# Reading a nanobody interface with a Roadblock/LAMTOR2 protein

The target, a Roadblock/LAMTOR2 domain-containing protein from Myxococcota: MTNAADSQEDAIDRGVSEFGEILGEFIEGVPHALGIVLSDGVDDTIDTAHRPAKIESIDVCIAGAQVGQAMCRLTIDTIIFGLGRALIVLESDEFVLMSKLLWEEYLVTSVLDPKVNIARAMREFEEVADKTLALLR

The starting binder, a 119-residue nanobody: EVQLVESGGGLVQPGRSLTLSCAASGFTSPISVMGWYRQAPGKQRELVAAILGVAAYYADSVKGRFTISRDNAKNSIYLQMNSLRPEDTALYYCARLDLDEDDDFTTYWGQGTQVTVSS

Backbone model:
Amino acid sequence: MTNAADSQEDAIDRGVSEFGEILGEFIEGVPHALGIVLSDGVDDTIDTAHRPAKIESIDVCIAGAQVGQAMCRLTIDTIIFGLGRALIVLESDEFVLMSKLLWEEYLVTSVLDPKVNIARAMREFEEVADKTLALLR
Amino acid sequence: EVQLVESGGGLVQPGRSLTLSCAASGFTSPISVMGWYRQAPGKQRELVAAILGVAAYYADSVKGRFTISRDNAKNSIYLQMNSLRPEDTALYYCARLDLDEDDDFTTYWGQGTQVTVSS
Repeated sequence: MTNAADSQEDAIDRGVSEFGEILGEFIEGVPHALGIVLSDGVDDTIDTAHRPAKIESIDVCIAGAQVGQAMCRLTIDTIIFGLGRALIVLESDEFVLMSKLLWEEYLVTSVLDPKVNIARAMREFEEVADKTLALLR
Repeated sequence: EVQLVESGGGLVQPGRSLTLSCAASGFTSPISVMGWYRQAPGKQRELVAAILGVAAYYADSVKGRFTISRDNAKNSIYLQMNSLRPEDTALYYCARLDLDEDDDFTTYWGQGTQVTVSS
């Protein structure tokens, strides 16, 4: 038996663009990361990275869409009241979501297993968010 | 140069409707909130409604009567004001609140458009 069968569970789908390669760095760098999506508001997925053995890409896209509306509403409050940009971390029994607004309605959202090291995930998430923003500019 | 141009104000009877428009040009900031403020005589300027993407905020005094919307193709926002009351009388300002590259806030204001609601 080769390690190739075990490597299928570690496989990363890095999407279709340079964005997907950047997003894939997050998945590779964070144990228990499942997926990450760059989206334009609630309607449009730009690119994704995920572990196909752990999560379907459509579920990552749905997470991005669901969080996007909340992020826009929160950003109105934080900007109007001078609090700056927000990073949301939502922990549930089933997953951890991290989301950050990059440019108008462009946002990056990650889906993580609850076993994830939150501090490491936050550090790597910010780094990938910065790289993604730089490429959008 | 950045510019905000309001239109649509006027004199109307109570219970009637008006639509305000604001066209924005010259802006390049990555994140912006646009909205409407108003200032009645002798009062402080107050936030009426704001929009970012599909999300909107409304002051309690206008919820259910006013609707803010955005047309990205025209770089414009609108305020549909229904069931107008005399207390809605004010100078209405379009505003854009930008978060610049250094995460500093800058607020840009239009010149204002007068809305007067009276018999």

The site includes a helical stretch of the target, where C72, R73, T75, I76, I79 and I80 meet binder V33, L47, L52, A55, Y57, L97 and F105. The binder's CDR1 loop lies against target strand residues L101 to W103 and the following E104. CDR2 reaches target loop residue E105, and CDR3 reaches another, R85.

All structures and effects on binding described here are computed predictions, not laboratory measurements. Numbering is sequential along each chain rather than by an antibody scheme. Each candidate carries substitutions in the binder and is compared with the parent, the best design so far.

## CDR2 and its neighbouring loops

Predicted binding deteriorates after L52S. In the parent, this CDR2 leucine rests against target C72, T75 and I76, whereas the serine candidate cannot be placed reliably on the target. A small polar side chain probably covers that largely nonpolar patch poorly. The parent stays.

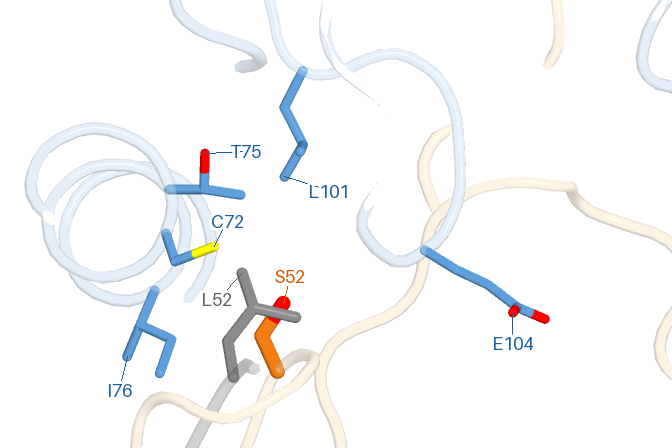
L52S near target C72, T75 and I76, with the old side chain gray, the new one orange and target residues blue. The close-ups each come from a single predicted structure, whose polar contacts are dashed; the description keeps to bonds found in a majority of the models.

With V54Y, the interaction is expected to be essentially unaffected. This CDR2 position trades a backbone hydrogen bond to target E105 for packing against target G41, V42 and Q69. The gain and loss may cancel, and valine is kept.

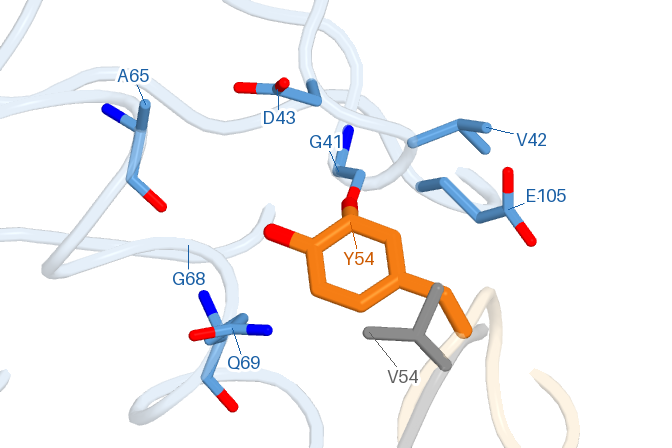
V54Y with target G41, V42, Q69 and E105.

The pair I31L+V54L is predicted to be affinity-neutral. In CDR1, I31 contacts target R85, L101, L102 and W103; leucine keeps R85 but leaves the strand for target I79. Binder L54 meets target V42 and gives up the backbone bond to target E105. Neither substitution is carried forward.

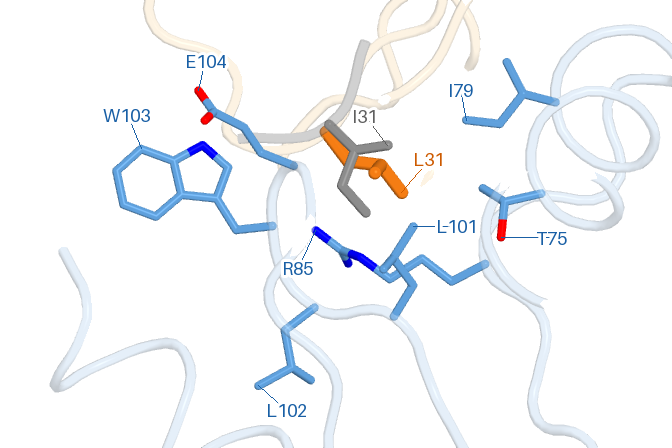
I31L with target I79, R85, L101, L102 and W103.

Modelled binding remains comparable after L52Y+L99W. Tyrosine preserves the leucine's helix contacts, reaches target L101 and hydrogen-bonds to the backbone of target E104. In CDR3, tryptophan exchanges target R85 for I79, G82 and G84, while binder I31 loses target L102. Position 52 seems able to accommodate a ring, at least in this pairing, but the parent stands.

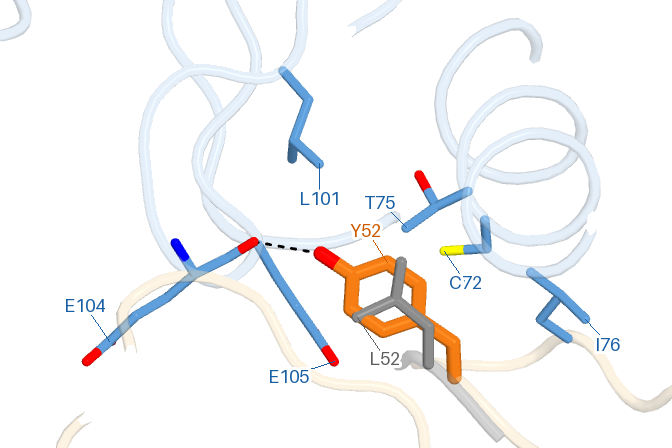
L52Y with target C72, T75, I76, L101 and E104.

Under L52T+D103Y, the interaction is predicted to be strongly disfavoured, and the pair is dropped. No dependable bound arrangement emerges. The candidate removes both the leucine that covers the helix and the CDR3 aspartate that forms a salt bridge with target R85. The resemblance to L52S casts suspicion on threonine, although the two effects cannot be separated.

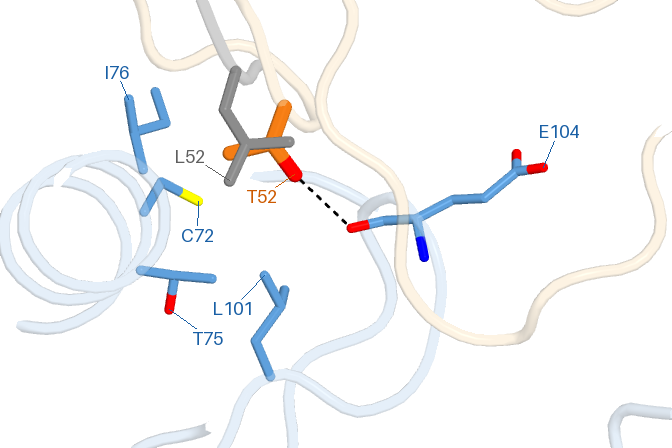
L52T with target C72, T75 and I76.

## CDR3 at the helix, CDR1 at the strand

F105V is computed to be affinity-enhancing, and this candidate becomes the parent. Both side chains at this CDR3 position lie against target I79, so the contacts do not explain the gain. Valine may simply fit more easily while remaining hydrophobic.

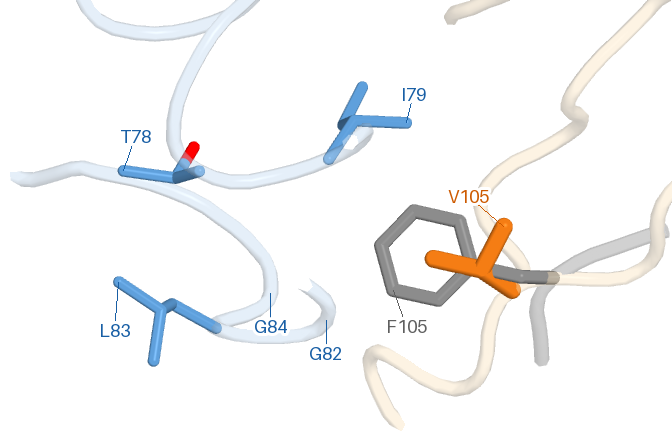
F105V with target T78, I79 and G82.

Predicted binding improves after P30G+D103G, and both glycines are carried forward. Binder G30 gives up proline's packing and hydrogen bond with target W103 but retains the backbone-to-backbone bond with target E104. Binder G103 loses the salt bridge and only grazes target G84 and R85, while binder I31 gains target I79. Added flexibility may let the loops settle better, though neither substitution can be credited alone.

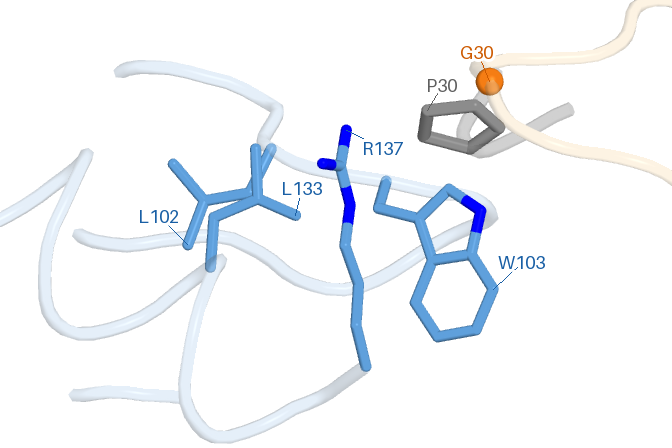
P30G with target L102, W103 and R137.

## CDR2 between the helix and target E105

A56T is expected to leave the interaction about the same. Alanine and threonine alike only brush target R73 and I76, so the added hydroxyl appears to find little to do. The parent keeps alanine.

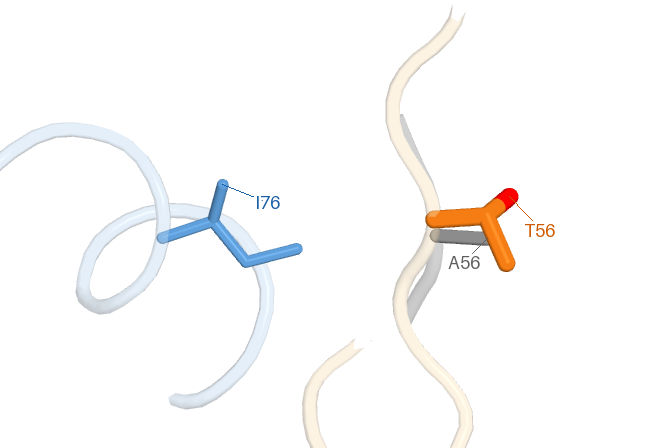
A56T beside target I76.

The prediction for G53A is affinity-enhancing, making this the new parent. Glycine's backbone hydrogen bond to target E105 gives way to alanine packing against the same residue. Binder S29 also gains contact with target W103 and E104, including a hydrogen bond to the latter, while binder I31 leaves target I79. The added methyl group may therefore help both locally and by reseating CDR1.

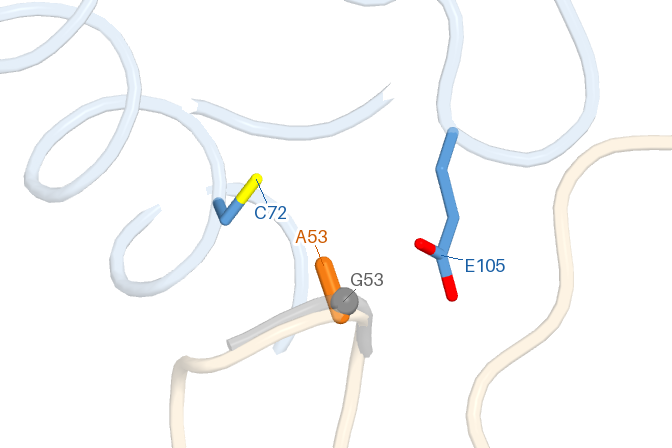
G53A with target C72 and E105.

Computed binding deteriorates after A53S+G103I, so the parent stays. Serine keeps the packing on target E105 and adds a hydrogen bond, and isoleucine, like glycine, hardly reaches target G84 and R85. Elsewhere, binder D100 loses its backbone bond to target R85, and binder E101 its packing against target R137. Those losses suggest a disturbed CDR3, without clearing serine of a part.

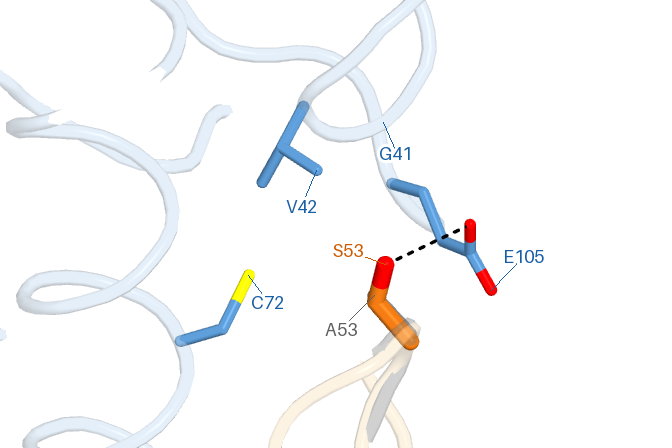
A53S with target V42, C72 and E105.

With A56V, the modelled interaction is largely unaffected. This previously marginal position gains a backbone hydrogen bond to target R73, and binder R70 forms a salt bridge with target E105. New polar contacts must repay the cost of displacing water, which may be why these bring no clear benefit. Alanine remains.

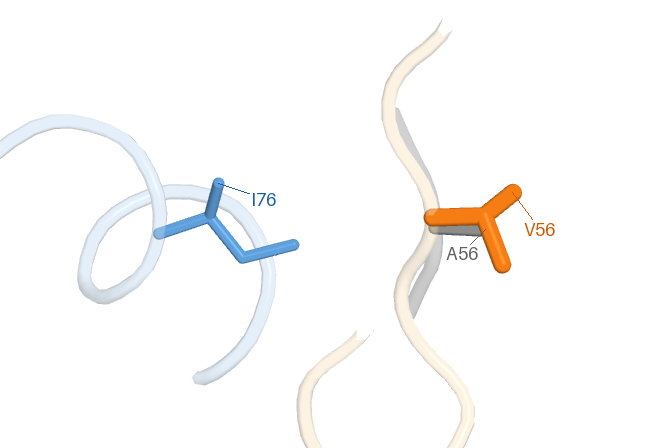
A56V beside target I76.

## Hydrophobic contacts on the helix and strand

L97F is predicted to be affinity-reducing and is not kept. Either CDR3 side chain contacts target I79 and I80, but with phenylalanine, binder V33 gains target I80 as framework L47 loses it. Packing also disappears between binder S29 and target E104, and between binder E101 and target R137. The larger ring plausibly shifts how the nanobody sits.

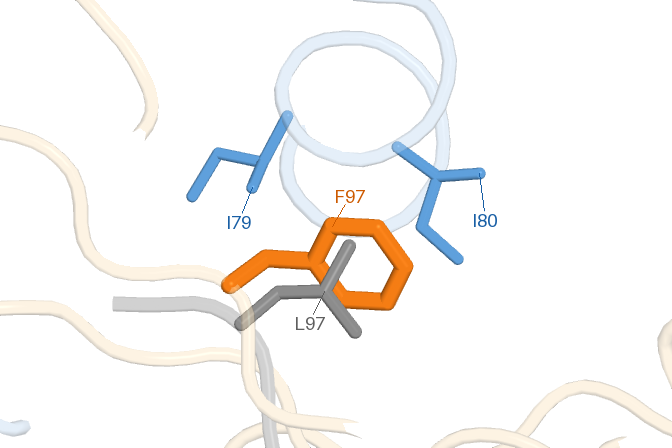
L97F with target I79 and I80.

Predicted binding deteriorates sharply after I31E+Y57Q, and the parent stands. Glutamate abandons isoleucine's contacts with target L101 to W103 and lies near the like-charged target E105. Binder S29 and G30 lose their hydrogen bonds to target E104. In CDR2, glutamine trades packing on target R73 for contact with target I76 and a hydrogen bond to D77. Charging a hydrophobic anchor is a likely cause, though Y57Q may contribute.

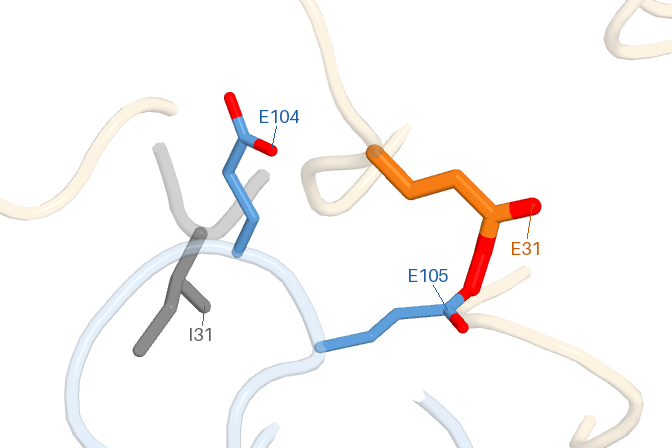
I31E with target E104 and E105, the old binder overlaid on the new pose.

Under I31L+G103I, the interaction is expected to be disfavoured, so neither is adopted. Leucine keeps target L101 but exchanges L102 and W103 for T75, I79 and R85. Binder I103 finds no stable partner, and binder D100 again loses its bond to target R85. Since I31L is tolerated in an earlier pairing and both G103I candidates fare worse, G103I is the stronger suspect.

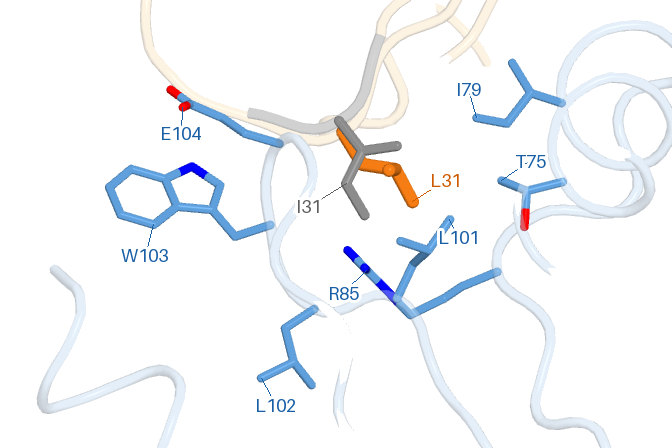
I31L with target T75, I79, R85, L101 and W103.

## The target loops around V42 and R85

V54N is modelled as affinity-neutral. Valine sits against target V42 in this parent, whereas asparagine only skims it, suggesting that the contact contributes little. Valine is retained.

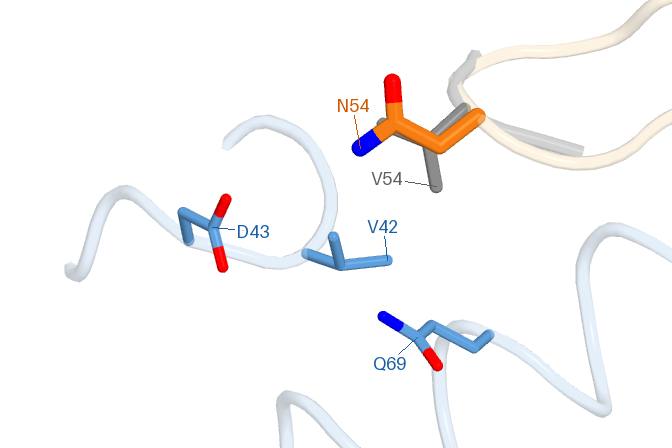
V54N with target V42, D43 and Q69.

Predicted binding remains comparable after V54G. Glycine leaves target V42 and makes only glancing contact with target Q69. Binder A53 gains target C72, perhaps in compensation, while binder E101 loses its packing against target R137. The parent is unchanged.

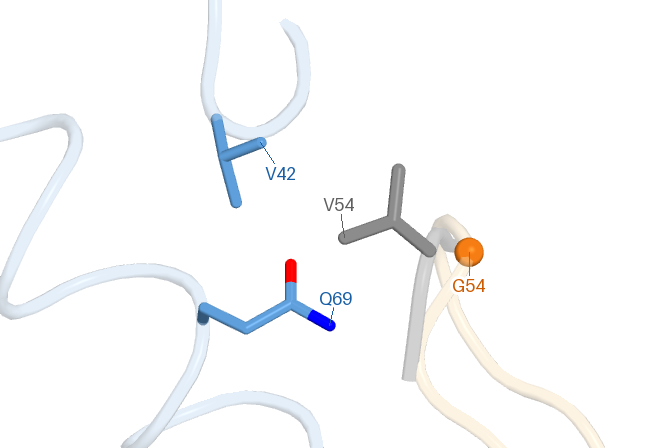
V54G with target V42 and Q69.

With D100E, the interaction is expected to be much the same, and aspartate stays. Both CDR3 residues bond to target R85 through their backbone, which may explain why side-chain length matters little. Binder E101 again loses its packing against target R137, at no evident cost.

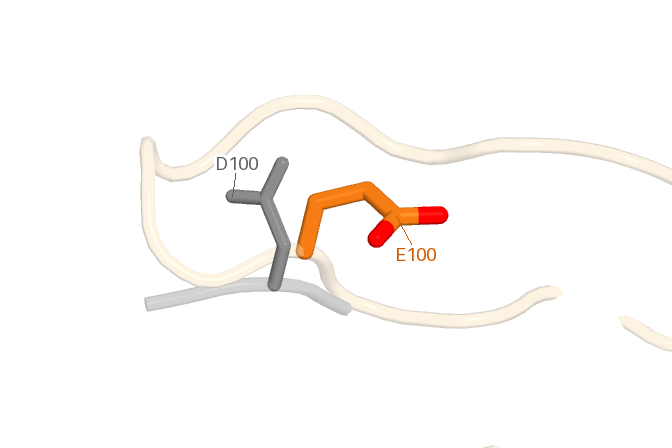
D100E, with no target residue near enough to be drawn.

## The whole interface

The best design carries P30G+G53A+D103G+F105V. Its predicted binding is far better than that of the start, and its interface is modelled with moderate confidence.

Its sequence: EVQLVESGGGLVQPGRSLTLSCAASGFTSGISVMGWYRQAPGKQRELVAAILAVAAYYADSVKGRFTISRDNAKNSIYLQMNSLRPEDTALYYCARLDLDEDGDVTTYWGQGTQVTVSS

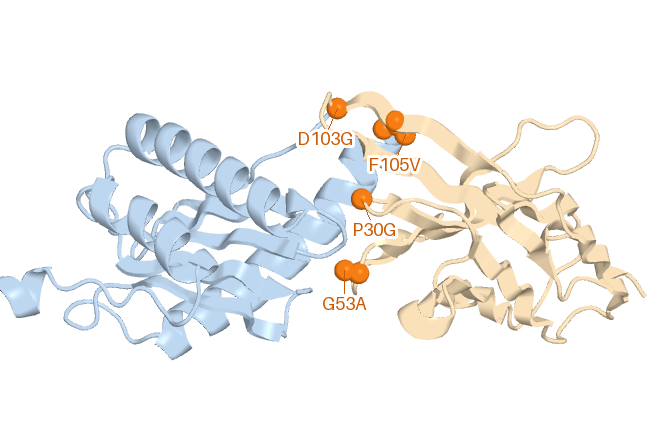
The final complex, with the target pale blue, the binder pale orange and side chains that differ from the start as orange spheres.

The predictions favour hydrophobic cover for the target helix. Binder L52 lies over target C72, T75 and I76, while binder V33, L47, L97 and V105 gather around target I79 and I80. Position 52 appears to need a substantial nonpolar surface, but leucine at 97 and valine at 105 each do better than phenylalanine. At the target strand, the favoured arrangement is an aliphatic side chain at binder 31, with binder S29 and G30 hydrogen-bonding to target E104.

Around these anchors, the predictions favour small binder residues: alanine at 53, and glycines at 30 and 103, which are supported as a pair. Positions 54 and 56 tolerate every replacement tried, and 100 accepts either acid. The choices to avoid are a small polar residue at 52, phenylalanine at 97 and, on the evidence of paired substitutions only, a negative charge at 31 or isoleucine at 103.